Designing a minibinder against a Phytophthora parasitica RxLR effector

A tryptophan, flanked by other aromatic and aliphatic side chains, marks a largely helical site on the target, an RxLR effector protein from Phytophthora parasitica.

Target sequence: MLNLKRTRAKMIENPLFRIWYNYGLYFNRMNLKTKWDPIVELTQVYGGDKQLASMLVAVMKTPSTEIVATKLQSWQVSLWLTRRMKLAKVHSLLGVEGTMADDVSQFLYKQYVAAYEKYIGPSTG

Starting binder sequence: SEEKEKEEKEKKFKELNKRLDKLLKRIDEIEEEAKRKGIANSEAISFNLSIARRLISLMRMGGETNFDDIIEFFVEQLEEALEELVEEYFA

In silico complex, binder last:
Amino acid sequence: MLNLKRTRAKMIENPLFRIWYNYGLYFNRMNLKTKWDPIVELTQVYGGDKQLASMLVAVMKTPSTEIVATKLQSWQVSLWLTRRMKLAKVHSLLGVEGTMADDVSQFLYKQYVAAYEKYIGPSTG
Amino acid sequence: SEEKEKEEKEKKFKELNKRLDKLLKRIDEIEEEAKRKGIANSEAISFNLSIARRLISLMRMGGETNFDDIIEFFVEQLEEALEELVEEYFA
Repeated sequence: MLNLKRTRAKMIENPLFRIWYNYGLYFNRMNLKTKWDPIVELTQVYGGDKQLASMLVAVMKTPSTEIVATKLQSWQVSLWLTRRMKLAKVHSLLGVEGTMADDVSQFLYKQYVAAYEKYIGPSTG
Repeated sequence: SEEKEKEEKEKKFKELNKRLDKLLKRIDEIEEEAKRKGIANSEAISFNLSIARRLISLMRMGGETNFDDIIEFFVEQLEEALEELVEEYFA
């Protein structure tokens, strides 16, 4: 309660999240028709794309959670690309404006731009 | 035999569902206690209980489709994690 940002980041580290995540991966291997998507689920839990993206960016800066957060962020970005989300929207969701040039948000945005141009951009031209 | 194996899995799935129902009741109790103590809107509590309910739903779906004893391992982990949550936030 006193530190809302720290409390949200700590949620990924807790045992219940780890059990849910590991079972979800197991579920996907054993069930061919129905797939569990952790990004869809977490988006609902955190109340939207921006809220989840903001939490994942913050957690990626913490060594104990960096690996899991990086994987989840990669899946979120892949989902955005599949939906052909516009560059300006992703720039906003990642909170790139006002960050230092070496911030993880800048790197993530550049990766999305590259993927967008490779798989989507030429179709508009 | 396949008939005996199928009957055993159906029995285990029924037992799983009873166990999961008890866990849902336990989650409801934890949520009510959090409300009484004024911490129900803590994001730590709200997030953990939401994840626990979603995990239970996924376990029912997985167990119904293709029951495997490994689900019982995950149920045991969930039970332990819920009580650890209680000790951490209600002590």

Every structure and outcome here is a model's prediction, untested by experiment. All mutations are in the binder, whose second and third helices face the site. Each variant is built on and compared with the parent, the best design so far.

1. Asp68Lys changes a loop residue that hydrogen-bonds to target Tyr26, and Gln77Met one that rests on target Ile19. The predicted affinity roughly equals the parent's, so the parent stays. Lys68 lies against target Met30 and Met77 keeps Ile19, suggesting that the hydrogen bond is replaceable.

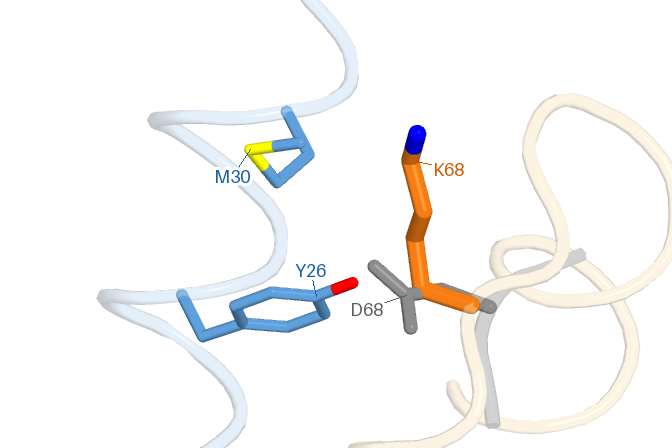
Asp68Lys beside target Tyr26 and Met30, with the old side chain gray, the new one orange and target residues blue. Each close-up shows one of several predicted models, with close polar atoms joined by dashes; a bond that most other predictions lack is treated as absent in the text.

2. Leu58Gln replaces a helix 2 leucine nestled among target Tyr23, Phe27 and Trp36. Alongside come Ala81Val, on target Leu16, and Glu84Lys, which grazes target Pro15. Binding is expected to decrease sharply, and the variant is discarded. No reliable bound arrangement emerges. A polar amide may suit the aromatic cluster poorly, though the other mutations could contribute.

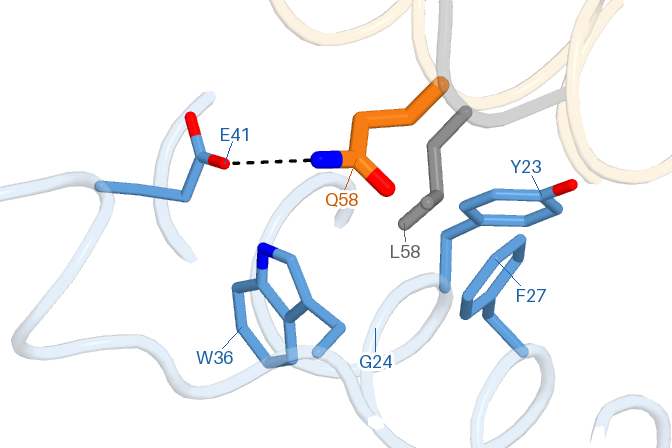
Leu58Gln with target Tyr23, Gly24, Phe27, Trp36 and Glu41.

3. Leu58Phe puts a ring in that cluster, while Thr65Lys alters a residue just brushing target Asn31. The variant is expected to fall short of the parent. Phe58 keeps the aromatic partners and adds target Gly24, and Lys65 reaches target Thr34, but binder Phe47 loses target Phe17. The larger ring may disturb how the helix sits.

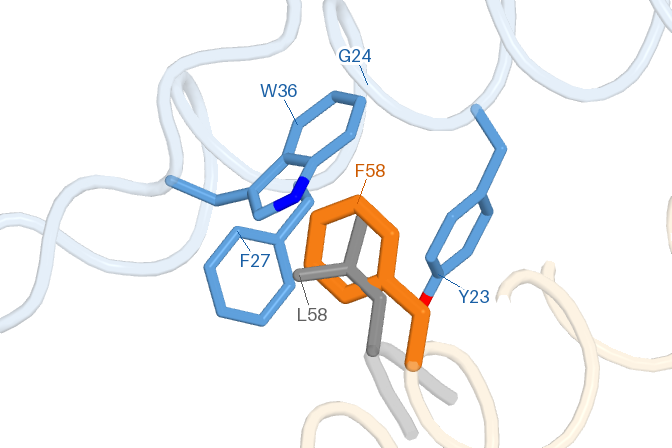
Leu58Phe with target Tyr23, Gly24, Phe27 and Trp36.

4. Leu58Ala shortens the same leucine, and Ser50Asn changes a serine at the fringe of target Val45. This variant is dropped, with much weaker predicted binding. Asn50 remains marginal. Ala58 gains a backbone hydrogen bond to target Tyr23 but loses Phe27, probably leaving the cluster underfilled.

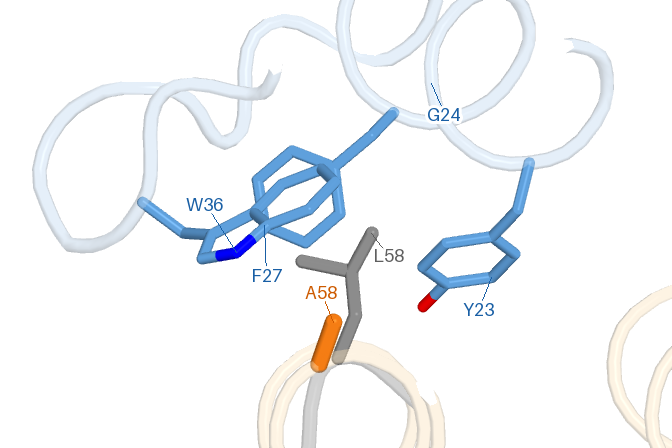
Leu58Ala with target Tyr23, Gly24, Phe27 and Trp36.

5. Leu58Ala now accompanies Arg54Gln. The helix 2 arginine forms a salt bridge with target Glu41, hydrogen-bonds to Gln44 and leans on Val45. The modelled affinity trails the parent's. Neutral Gln54 loses both polar links, and Ala58 holds only target Tyr23. Either loss could matter, but the contacts do not explain why the setback is milder than the previous one.

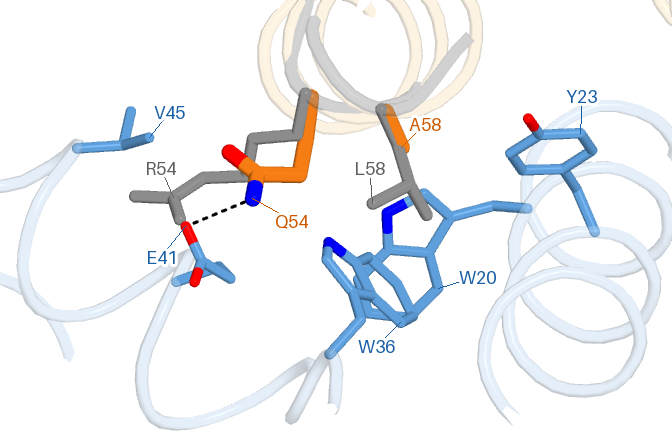
Arg54Gln and Leu58Ala with target Trp20, Tyr23, Trp36, Glu41 and Val45, the old binder overlaid on the new pose.

6. Phe47His alters a helix 2 ring set among target Met11, Phe17, Val45 and Tyr46, while Leu58Thr revisits the aromatic cluster. Binding is expected to decrease. His47 hydrogen-bonds to the backbone of target Val45 but loses Phe17, and Thr58 loses Trp36. Smaller, more polar side chains probably fill these hydrophobic spots less well.

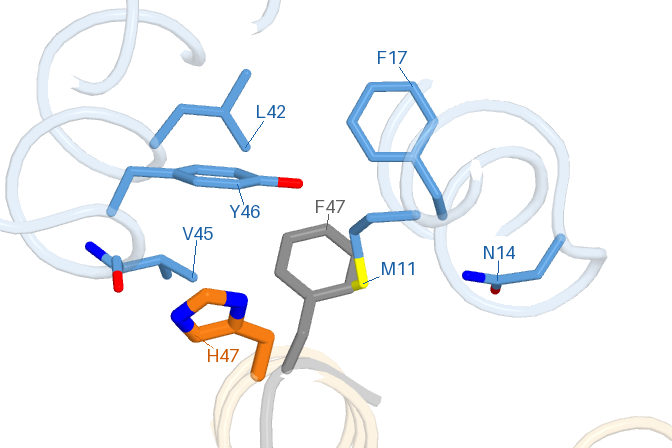
Phe47His with target Met11, Asn14, Phe17, Leu42, Val45 and Tyr46.

7. Leu55Ala trims a helix 2 residue touching target Ile19, Trp20 and Tyr23, and Ile70Val trims a helix 3 residue on target Tyr26. The variant is expected to surpass the parent and takes its place. Ala55 keeps only Trp20, Val70 keeps Tyr26, and binder Ser50 settles onto target Val45. Less bulk might let the helices sit closer, but neither mutation can be credited alone.

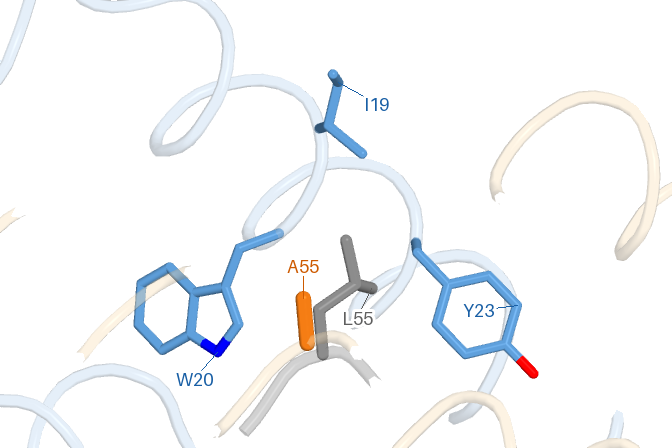
Leu55Ala with target Ile19, Trp20 and Tyr23.

8. Glu43Tyr replaces a helix 2 glutamate that, in this parent, pairs with target Arg8, hydrogen-bonds to Tyr46 and touches Met11. Ile51Val shortens a residue on target Trp20. The pair is set aside, since predicted binding is weaker. Tyr43 meets target Leu4 and Met11, and Val51 adds target Leu16. This packing apparently cannot repay the lost polar links.

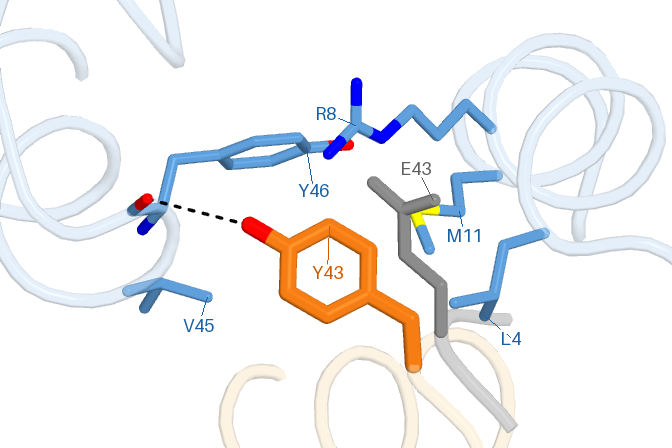
Glu43Tyr with target Leu4, Arg8, Met11, Val45 and Tyr46.

9. Met61Leu changes a contact with target Phe27, and Val70Ile restores the original residue on target Tyr26. The computed affinity about matches that of the parent, which is retained. Both contacts persist, so these positions seem to tolerate similar hydrophobic side chains.

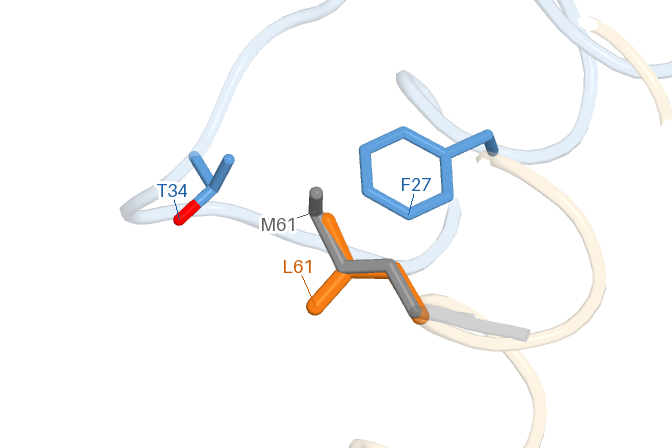
Met61Leu with target Phe27 and Thr34.

10. Met59Ile changes a residue on target Tyr23. In helix 3, Leu78Phe enlarges one that hardly reaches target Leu16 and Ile19, and Leu85Phe one already on Leu16. Binding is expected to increase, and all three mutations are carried forward. Ile59 and Phe85 keep their partners, Phe78 now presses on Leu16 and Ile19, and binder Leu82 joins in at Leu16. Fuller coverage of this hydrophobic patch plausibly helps.

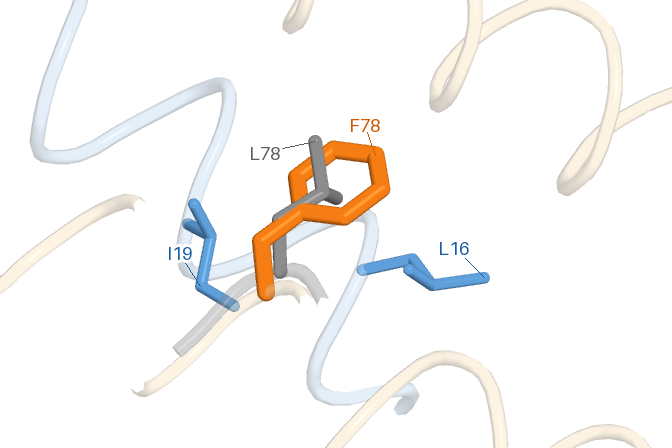
Leu78Phe with target Leu16 and Ile19.

11. Leu58Asn places an amide among target Tyr23, Phe27 and Trp36, and Asp68Asn neutralizes the partner of target Tyr26. The variant is expected to fall far short of the parent. As with glutamine at 58, no trustworthy pose is found. Since position 68 accepted lysine earlier, polarity at 58 is the likelier cause.

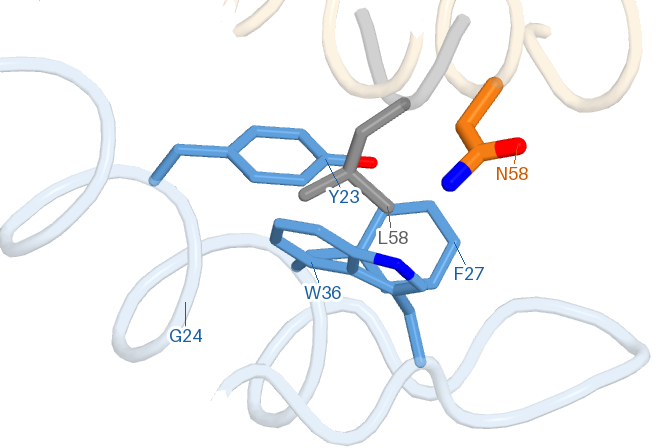
Leu58Asn with target Tyr23, Gly24, Phe27 and Trp36.

12. Ser50Arg lengthens a residue on target Val45, Ala55Leu restores the leucine by target Trp20, and Val75Ile changes a residue with no lasting target contact. The prediction is essentially no gain and no loss, so the parent stands. Arg50 hydrogen-bonds to the Val45 backbone and Leu55 regains target Ile19 and Tyr23, while binder Ala44 and Asn48 lose target Met11. These changes may cancel, and alanine at 55 does not appear essential.

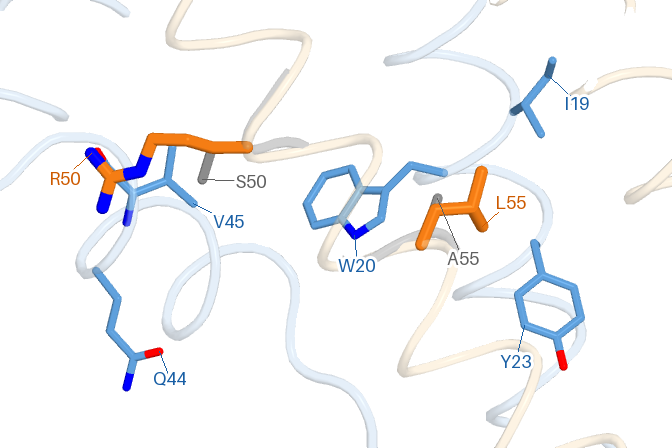
Ala55Leu and Ser50Arg with target Ile19, Trp20, Tyr23, Gln44 and Val45.

13. Glu43Ile replaces the partner of target Arg8 and Tyr46, Ala44Glu alters a contact with target Met11, and Leu58Phe returns to the aromatic cluster. The predicted affinity lags far behind the parent's. Ile43 keeps only Met11, Glu44 shifts to target Thr7, and Phe58 trades target Phe27 for Glu41. Lost polar links and an ill-fitting ring may compound each other.

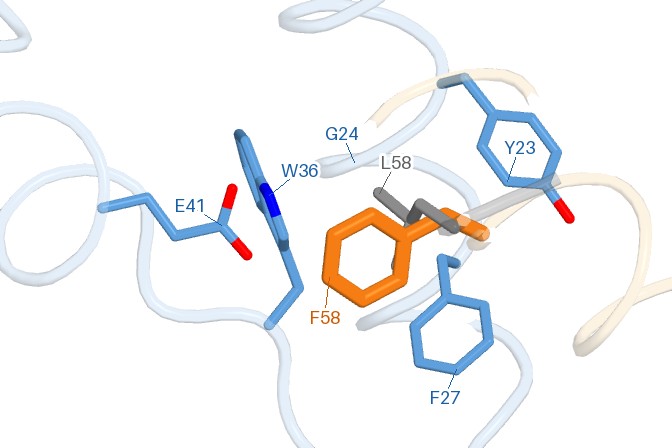
Leu58Phe with target Tyr23, Gly24, Phe27, Trp36 and Glu41.

14. Phe78Ser removes the ring on target Leu16 and Ile19, and Glu88Tyr replaces a helix 3 glutamate paired with target Lys10. Binding is expected to weaken. Both new side chains only skim their former partners, so lost hydrophobic cover, the lost salt bridge or both may be responsible.

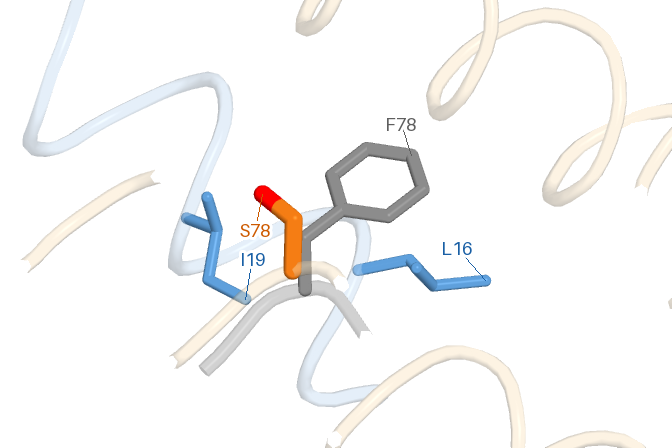
Phe78Ser with target Leu16 and Ile19.

15. Val70Lys changes the residue on target Tyr26, and Phe74Val shrinks a helix 3 ring lying on target Asn22 and Tyr23. The variant is expected to outdo the parent and succeeds it. Lys70 still lies along Tyr26, presumably using its hydrocarbon stem, while Val74 keeps only Tyr23. Relief of crowding is possible, but the contacts offer no clear explanation.

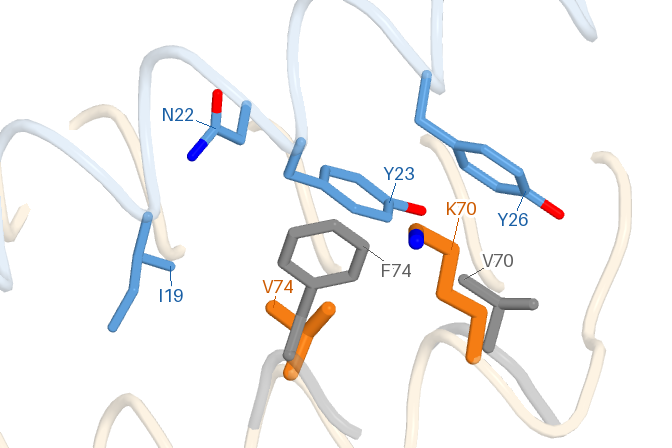
Phe74Val and Val70Lys with target Ile19, Asn22, Tyr23 and Tyr26.

16. Arg54Pro replaces the arginine linked to target Glu41 and Gln44, and Ala81Leu enlarges a residue on target Pro15 and Leu16. This variant is dropped for weaker predicted binding. Pro54 makes neither polar link, Leu81 trades Leu16 for target Ile19, and binder Glu43 loses target Arg8. Proline, lacking a backbone amide hydrogen, may also distort the helix.

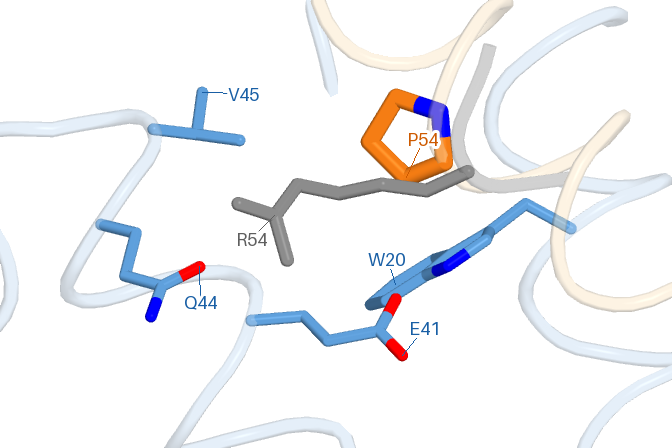
Arg54Pro with target Trp20, Glu41, Gln44 and Val45.

17. Ala52Lys changes a small helix 2 residue on target Leu16, while Arg54Ile makes the partner of target Glu41 hydrophobic. The modelled affinity is far below the parent's. The binder shifts, with Lys52 pairing with target Glu13 and Ile54 meeting target Trp20, Pro38, Glu41 and Leu42. Binder Glu43 again loses target Arg8. The new contacts probably cannot replace the original charge pairs.

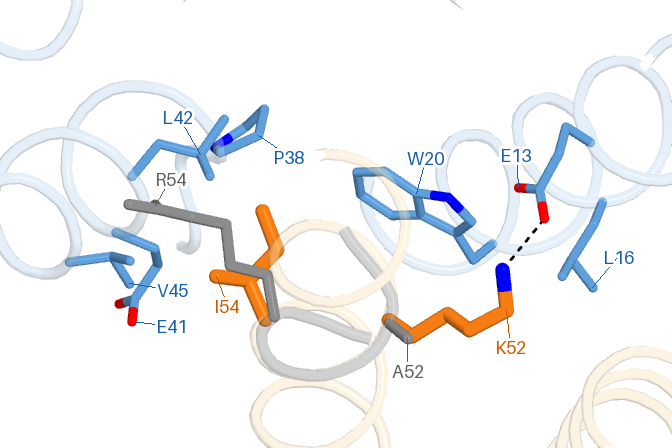
Arg54Ile and Ala52Lys with target Glu13, Leu16, Trp20, Pro38, Glu41, Leu42 and Val45, the old binder overlaid on the new pose.

18. Ile59Met and Val74Thr both alter residues on target Tyr23. Binding is expected to stay about level, and the parent is kept. Both still touch Tyr23, as binder Lys70 now does, suggesting some latitude around this ring.

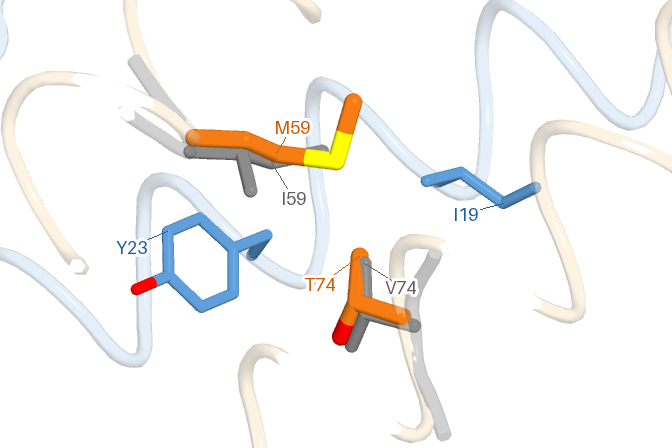
Val74Thr and Ile59Met with target Ile19 and Tyr23.

The best design overall is variant 15, which carries Leu55Ala, Met59Ile, Ile70Lys, Phe74Val, Leu78Phe and Leu85Phe relative to the start. It is predicted to bind far better than the starting design, with a confidently modelled interface.

Final binder sequence: SEEKEKEEKEKKFKELNKRLDKLLKRIDEIEEEAKRKGIANSEAISFNLSIARRAISLIRMGGETNFDDKIEFVVEQFEEALEEFVEEYFA

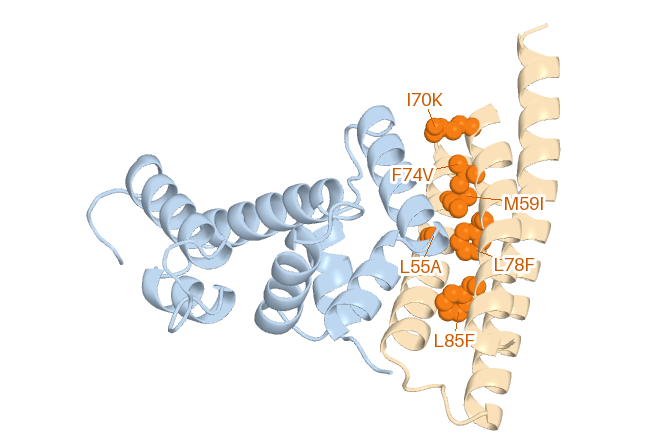
The final complex, with the target pale blue, the binder pale orange and side chains that differ from the start as orange spheres.

The predictions favor a hydrophobic face with well-placed charges at its edges, though no mutation was tried alone. On binder helix 2, they favor leucine at 58 among target Tyr23, Phe27 and Trp36, and phenylalanine at 47 among target Met11, Phe17, Val45 and Tyr46. Binder Ile51 and Ala55 cover target Trp20. On helix 3, they favor large hydrophobic residues at 78 and 85 over target Leu16, with modest bulk sufficing at 74. The preferred charge pairs join binder Glu43 to target Arg8, binder Arg54 to target Glu41 and, less certainly, binder Glu88 to target Lys10.

Binder positions 55, 59, 61, 68 and 70 appear more forgiving. The predictions argue against removing those charge pairs, putting polar residues at 47 or 78, or placing a bulky charged residue at 52. Most consistently, they disfavor replacing Leu58, whether with something smaller, larger or more polar.